# Substitutions in a minibinder against a Vibrio TusA family protein

The target was a sulfurtransferase TusA family protein from Vibrio.

Target sequence: MAIQTLDLCQERCPMSLLLVKRSFKPLGLDEQLHVQLTDESSIRDILNYLMMQNADVDCSKAGNVTTLTVSKQENL

Starting binder sequence: SSDDDDLIDEAIELLKKISQYVLNAKDNGKEITKKEVKKLAGKAIKEILDLIKKYGNVSPEAVKEVLDLLKDFIKWLYDFVKDS

Co-folded model of the target and the binder:
Amino acid sequence: MAIQTLDLCQERCPMSLLLVKRSFKPLGLDEQLHVQLTDESSIRDILNYLMMQNADVDCSKAGNVTTLTVSKQENL
Amino acid sequence: SSDDDDLIDEAIELLKKISQYVLNAKDNGKEITKKEVKKLAGKAIKEILDLIKKYGNVSPEAVKEVLDLLKDFIKWLYDFVKDS
């Protein structure tokens, strides 16, 4: 299991979304993408994108930082 | 390679500057017309192509990644104004 980490705490939409797309498209089924974000509109746009990709996403928040734990679903 | 990463980093900064212009205009209540979006899209395309030419020793994979970023950015420009 490999974990790819993407720190986007200094980024805003649309660049945060573009960087997530860049990391998510090549993500393998046995990999996870961990995304760290602070910008609320970036979080919303990224979650919408990942939902449209049928990704499995867990959200956790520690202070002002939101961490999305993202994996691809095998089917459905 | 280091040149591949530099190309991608500069492309991201270039697109970020254009996005900041658009977002700042919207935050200040300015309307961004379809004509202006086309002009900004053309600017982004030209500057990205010039950037690729600047780096003469980058992998085809890096060039493809930059062009994919550009494609997604252009889509955002048109969707942004359409939804606004």

All structures and binding outcomes described here were computed, not measured.

## Trial 1: K16W

K16W, in the binder's first helix, scored below the starting design. The lysine had formed a salt bridge with target E11 and rested against target M15. With tryptophan, no reliable binding arrangement emerged. A bulky, neutral ring cannot pair with a carboxylate as lysine does, which may explain the drop.

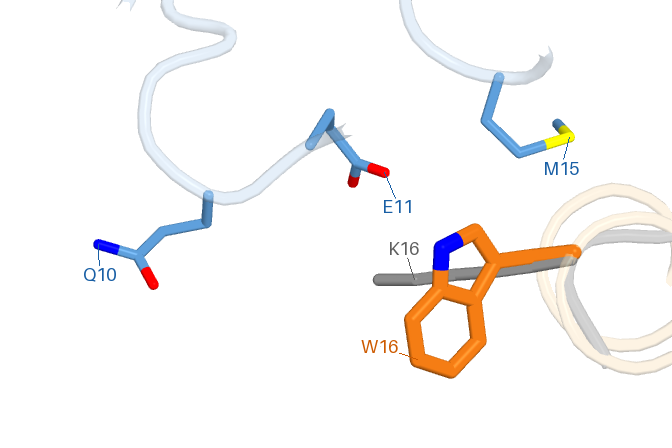
K16W overlaid on the earlier pose near target Q10, E11 and M15, with the old side chain gray, the new one orange and target residues blue. Each close-up shows one of several predicted models, with close polar atoms joined by dashes; the text follows the consensus of the predictions, so the two can differ.

## Trial 2: L69A

Shortening a side chain in helix 3 with L69A left predicted binding about the same, and the starting design remained the running best. Leucine had packed against target L18, whereas alanine only grazed it. That hydrophobic contact apparently contributed little in this design.

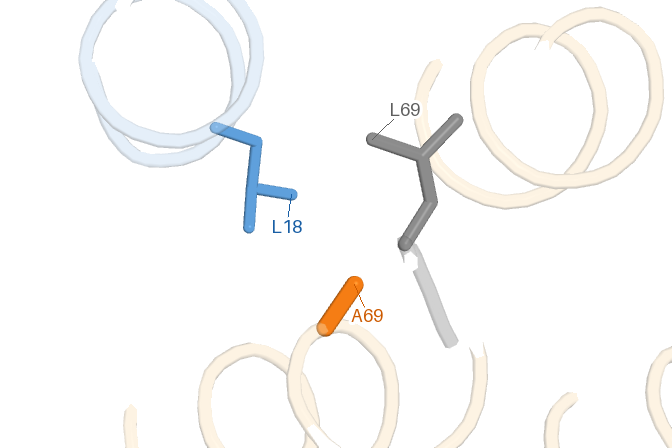
L69A beside target L18.

## Trial 3: L23N

L23N, in helix 1, was predicted to boost binding greatly. Leucine had made only glancing contact with the target loop of R12, C13 and P14. Asparagine settled against R12 and formed a hydrogen bond to the backbone of C13. Loops often expose backbone groups that a hydrocarbon side chain cannot satisfy, so supplying a polar partner probably accounted for the gain. This variant became the running best.

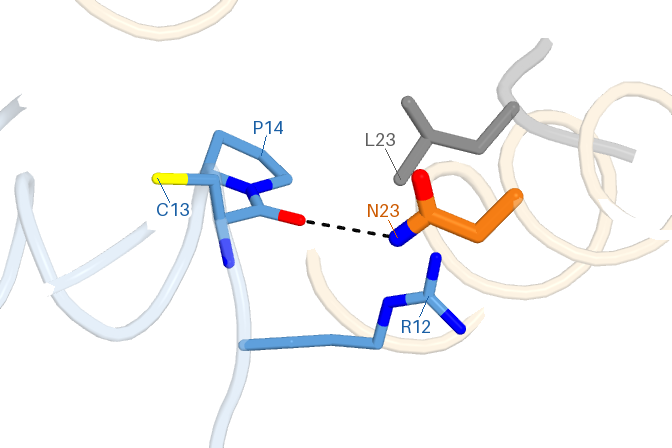
L23N at the target loop of R12, C13 and P14.

## Trial 4: K16Y and D27A

Together, the helix 1 substitutions K16Y and D27A scored far below the running best. Each removed a charge that had formed a salt bridge: binder K16 with target E11, and binder D27 with target R12. The variant could not be placed on the target with confidence. Losing these charge pairs was a plausible cause, though their separate costs were unknown.

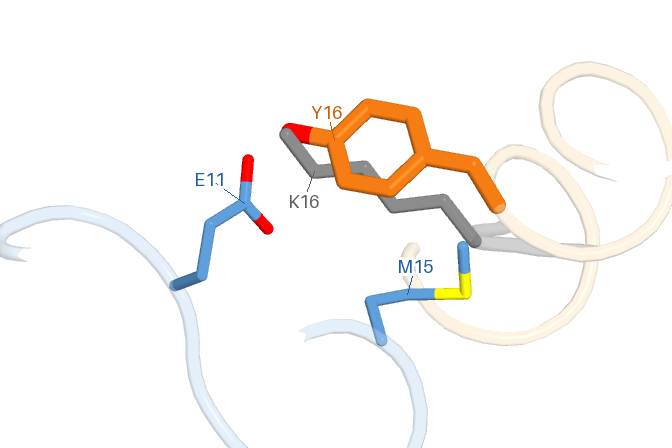
K16Y with target E11 and M15.

## Trial 5: N23E

Placing an acid in helix 1 with N23E diminished predicted binding. Glutamate still lay against target R12 and even formed a salt bridge with it, but the hydrogen bond to the target's C13 backbone disappeared. The trade suggested that this position gained more from the backbone bond than from a charge pair. The binder kept N23.

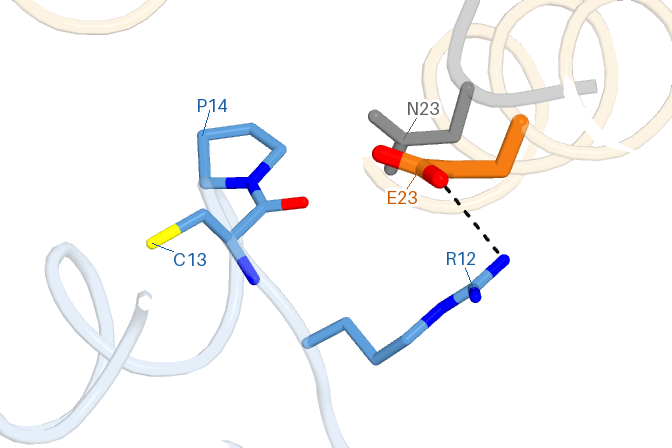
N23E alongside target R12, C13 and P14.

## Trial 6: I8F, N23D and E65Y

This trial combined I8F and N23D in helix 1 with E65Y in helix 3, and it scored far below the running best. Beforehand, binder I8 had brushed target R22, binder E65 had formed a salt bridge with that arginine, and binder N23 had bonded to the target's C13 backbone. The variant had no dependable pose, so its contacts could not reveal which substitution did the damage.

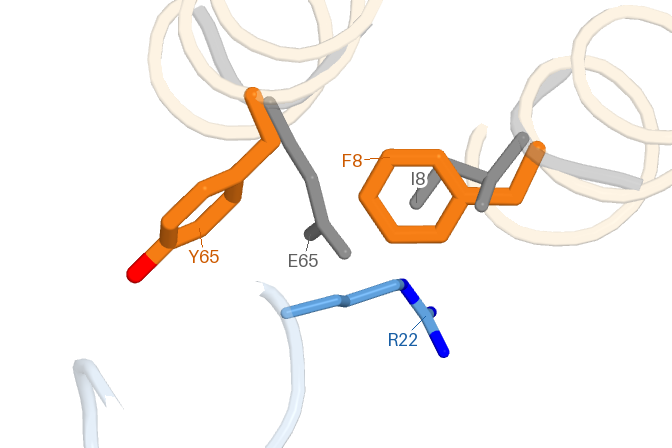
E65Y and I8F superimposed on the earlier pose around target R22.

## Trial 7: S19Q

S19Q, in helix 1, was predicted to diminish binding and was dropped. Like serine, glutamine sat against target P14, and it added a hydrogen bond to the backbone of target M15. The contacts did not explain the loss, a reminder that an extra hydrogen bond need not improve a design.

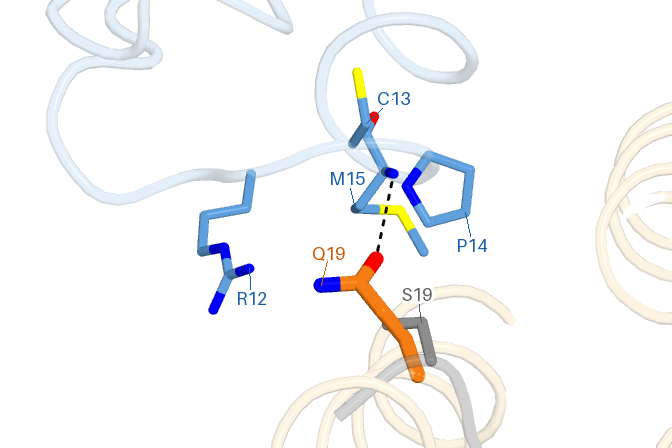
S19Q near target R12, C13, P14 and M15.

## Trial 8: E65L and D72T

With E65L and D72T in helix 3, the binder scored far above the running best. Binder E65 had formed a salt bridge with target R22, while its replacement lay against target R22 and K25. Binder D72 had touched target L18 and paired with target K21. Threonine contacted both L17 and L18 of the target and hydrogen-bonded to K21. Meanwhile, binder D68 gained salt bridges to target K21 and K25.

Removing acids beside a basic helix might seem costly, but arginine and lysine have long hydrocarbon stems, and here they flanked leucines. Less polar side chains may have suited that surface while D68 took over the charge pairing. Neither substitution was tested alone, and both were carried forward.

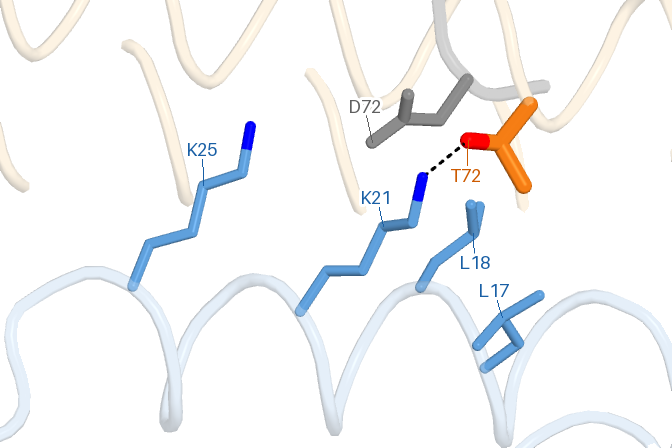
D72T among target L17, L18, K21 and K25.

## Trial 9: L69E and F73W

Predicted binding fell sharply with L69E and F73W, both in helix 3. Binder L69 had rested on target L18 and K21, but glutamate contacted target R22 instead. Tryptophan at 73 retained the contact with target P14 and also reached L18.

The changes spread through the interface. Binder W76 picked up target L17 and L18, and binder F80 met target C13, while binder I12, L15 and L65 lost their packing against target L19, L18 and R22, respectively. A charge beside the hydrophobic patch, a larger ring, or both may have disturbed the fit.

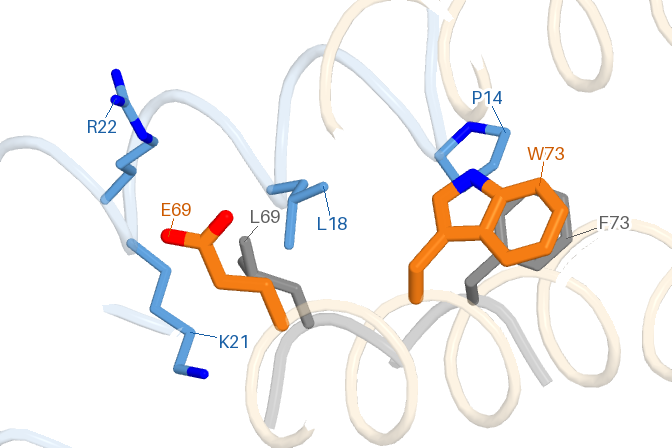
L69E and F73W with target P14, L18, K21 and R22.

## Trial 10: L15W and W76F

Pairing L15W in helix 1 with W76F in helix 3 greatly diminished predicted binding. Both positions kept their target partners: L18 for binder residue 15, and C13 and P14 for binder residue 76. Elsewhere, binder F73 gained contact with target L18, and binder D68 lost its salt bridge to target K21. These modest shifts did not readily account for so large a drop.

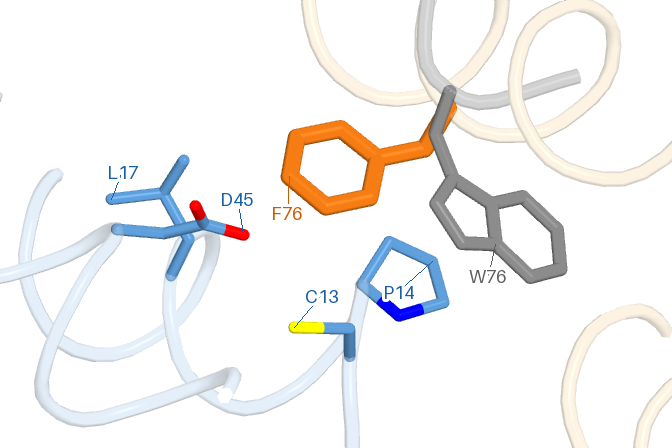
W76F near target C13, P14, L17 and D45.

## Trial 11: N23Y

The helix 1 substitution N23Y scored about level with the running best and was not adopted. Despite its size, tyrosine preserved both the packing against target R12 and the hydrogen bond to the target's C13 backbone, although binder D27 lost its salt bridge to R12. This supported the idea that the backbone bond mattered more than the shape of the side chain making it.

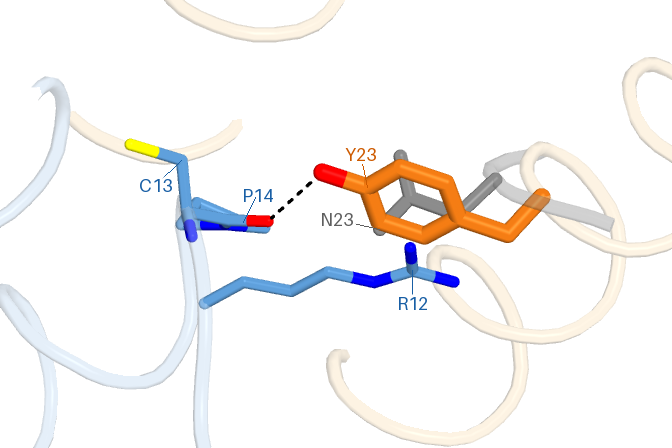
N23Y beside target R12, C13 and P14.

## Trial 12: L15F

L15F, in helix 1, made no appreciable difference to predicted binding, so leucine stayed. Phenylalanine leaned on target L18 as leucine had, consistent with one hydrophobic side chain standing in for another. The salt bridge between binder K16 and target E11 was lost, suggesting that this pair alone did not explain the earlier results at position 16.

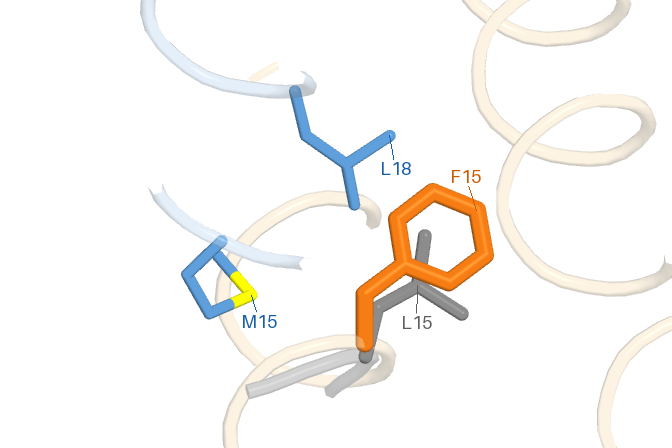
L15F with target M15 and L18.

## Trial 13: N23H, P60K and V81L

Combining N23H in helix 1 with P60K and V81L in helix 3 left predicted binding essentially unchanged. Histidine maintained the contact with target R12 and the bond to the target's C13 backbone. Binder positions 60 and 81 had no consistent contact with the target before or after, and binder S19 lost its packing against target P14. None of the substitutions was kept.

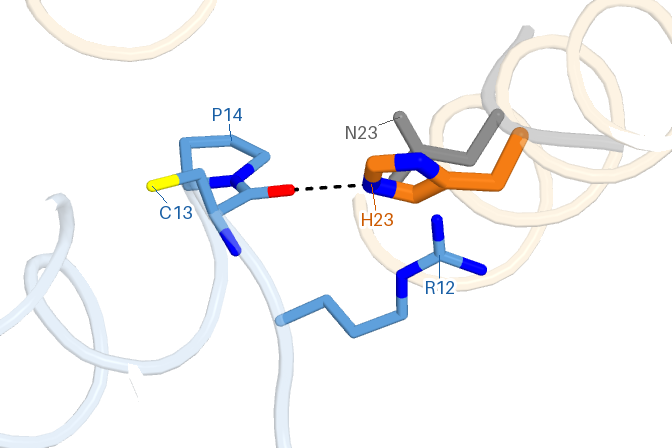
N23H next to target R12, C13 and P14.

## Trial 14: K16R, L65E and T72D

A variant carrying K16R in helix 1 and L65E and T72D in helix 3 scored far below the running best. Arginine reproduced lysine's contacts with target E11 and M15. The other substitutions restored the original acids and their salt bridges to target R22 and K21, but gave up packing against target K25 and L17. Binder D68 and L69 also lost their hold on target K21, and binder L15 lost target L18. Undoing trial 8 was the likeliest cause, although K16R was not separated from it.

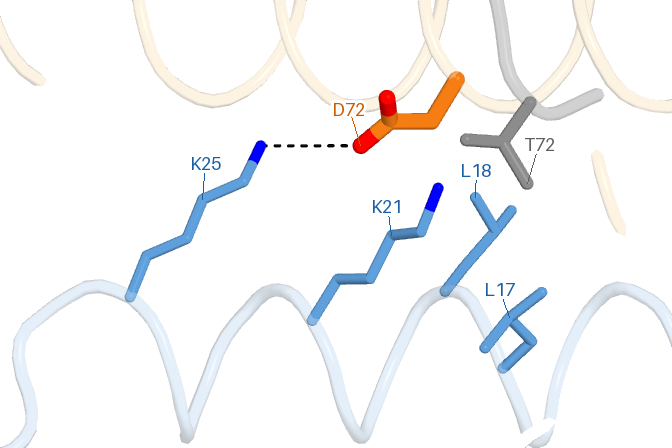
T72D among target L17, L18, K21 and K25.

## Trial 15: L69R

On its own, L69R in helix 3 was predicted to diminish binding severely. Leucine had lain against target L18 and K21. Arginine found no stable partner, and the binder adopted a different pose. Since alanine had been tolerated in the starting design, the trouble probably lay less in losing leucine than in introducing a long, charged side chain beside a target leucine and lysine.

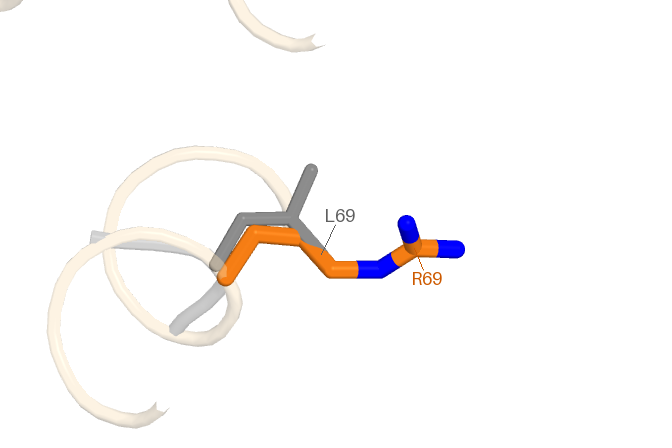
L69R, with the earlier binder overlaid on the new pose.

## Trial 16: I12L, K16R and D79R

I12L and K16R in helix 1, together with D79R in helix 3, boosted predicted binding. Binder I12 had contacted target L19 and R22, and leucine extended that reach to M15 and L18. Binder R16 kept the salt bridge to target E11 and the contact with M15. Binder D79 had made no lasting contact, whereas arginine formed a salt bridge with target D45, albeit close to the like charge of target R44. Binder T72 also gained packing against target K21.

Broader hydrophobic coverage and the new charge pair could each have helped, but the trial did not separate them. All three substitutions entered the running best.

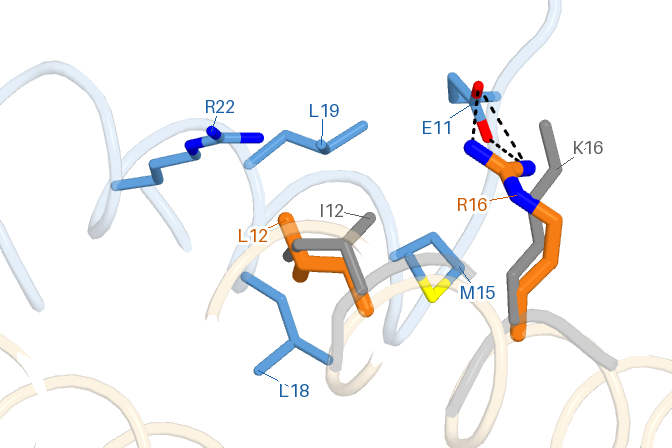
I12L and K16R with target E11, M15, L18, L19 and R22.

## Trial 17: L15F

Tried in helix 1 of the updated running best, L15F scored about the same as that design and was not retained. Phenylalanine kept the contact with target L18, while binder L12 lost its own contact there. The two binder side chains may have been competing for the same surface.

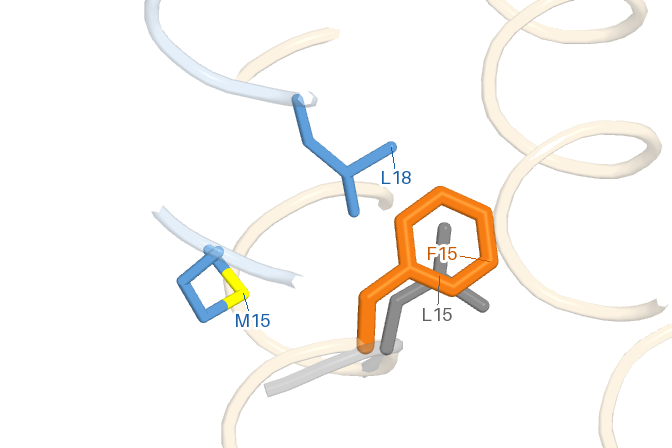
L15F beside target M15 and L18.

## Trial 18: I45T

Predicted binding held steady with I45T in helix 2, and the running best stayed as it was. Neither isoleucine nor threonine engaged the target consistently, which probably explained the neutral result. Binder T72 lost its packing against target K21 without evident cost.

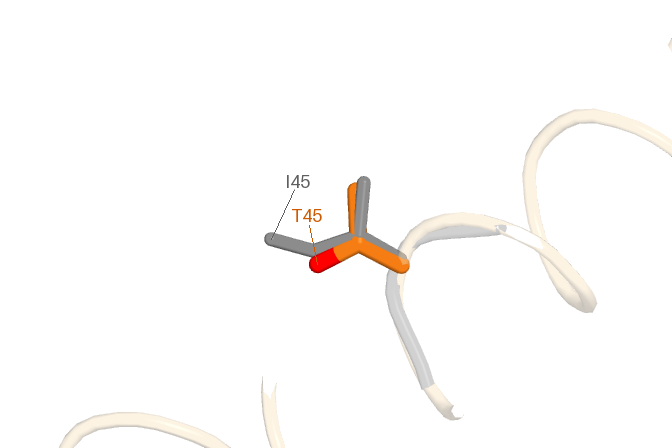
I45T in the binder, with no target residue near enough to show.

## Trial 19: T72V and F73Q

The neighboring helix 3 substitutions T72V and F73Q scored below the running best and were discarded. Valine, similar in shape to threonine, still contacted target L17, L18 and K21 but lacked the hydroxyl to hydrogen-bond with K21. Binder F73 had rested on target P14, whereas glutamine only skimmed P14 and L18. Binder L12 also lost target M15, and binder D68 lost its salt bridge to target K21. The missing hydroxyl, the missing ring, or both could have been responsible.

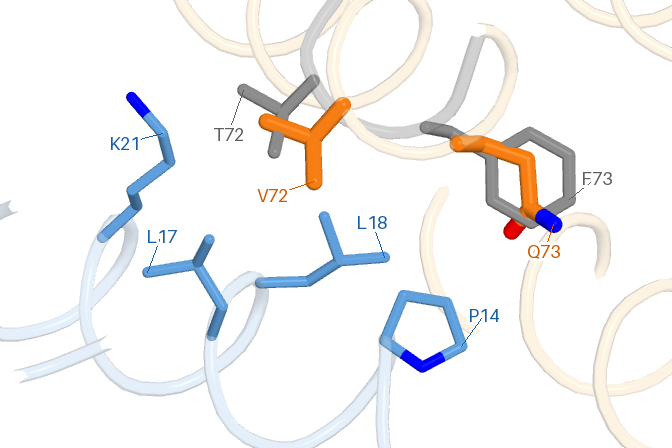
T72V and F73Q near target P14, L17, L18 and K21.

## The final design: I12L, K16R, L23N, E65L, D72T and D79R

The best design overall came from trial 16 and included the substitutions from trials 3 and 8. It scored far above the starting design, and its interface was predicted with confidence.

Final binder sequence: SSDDDDLIDEALELLRKISQYVNNAKDNGKEITKKEVKKLAGKAIKEILDLIKKYGNVSPEAVKLVLDLLKTFIKWLYRFVKDS

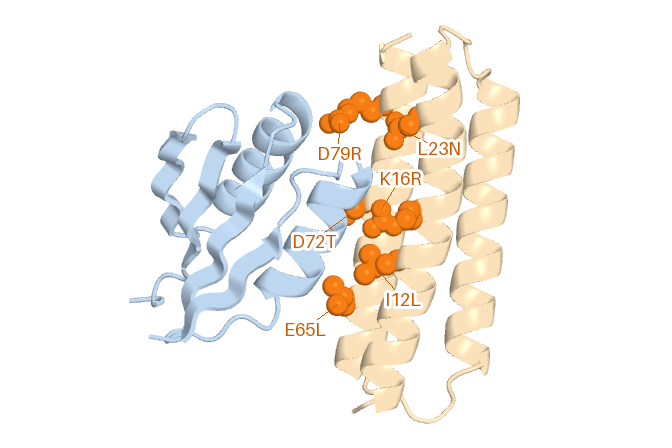
The whole final complex, with the target pale blue, the binder pale orange and the side chains that differ from the start as orange spheres.

## What this target wants from a binder

The predictions favored a largely nonpolar center, built from binder helices 1 and 3. Leucines at binder positions 12, 15 and 69 gathered around target L18, while the aromatic binder residues F73 and W76 covered target P14. Position 15 also accepted phenylalanine, and at position 19 a small serine was preferred to glutamine.

At the target loop, the clearest preference was for a side chain at binder position 23 that hydrogen-bonded to the C13 backbone. Asparagine, tyrosine and histidine all did so, while leucine and glutamate did not. Along the target's basic helix, the predictions favored binder L65 and T72 together over two acids, leaving binder D68 to pair with target K21 and K25. Complementary charges surrounded the center, with binder D9, R16, D27 and R79 meeting target R22, E11, R12 and D45, respectively, although the value of each pair was not established.

The predictions argued against large aromatics at binder position 16 and charged residues at 69, most directly for K16W and L69R. They also disfavored the combinations that replaced binder F73 or W76, though neither position was changed alone. Salt bridges were no guarantee of better predicted binding: variants that gained one while giving up the backbone hydrogen bond or nonpolar packing scored lower.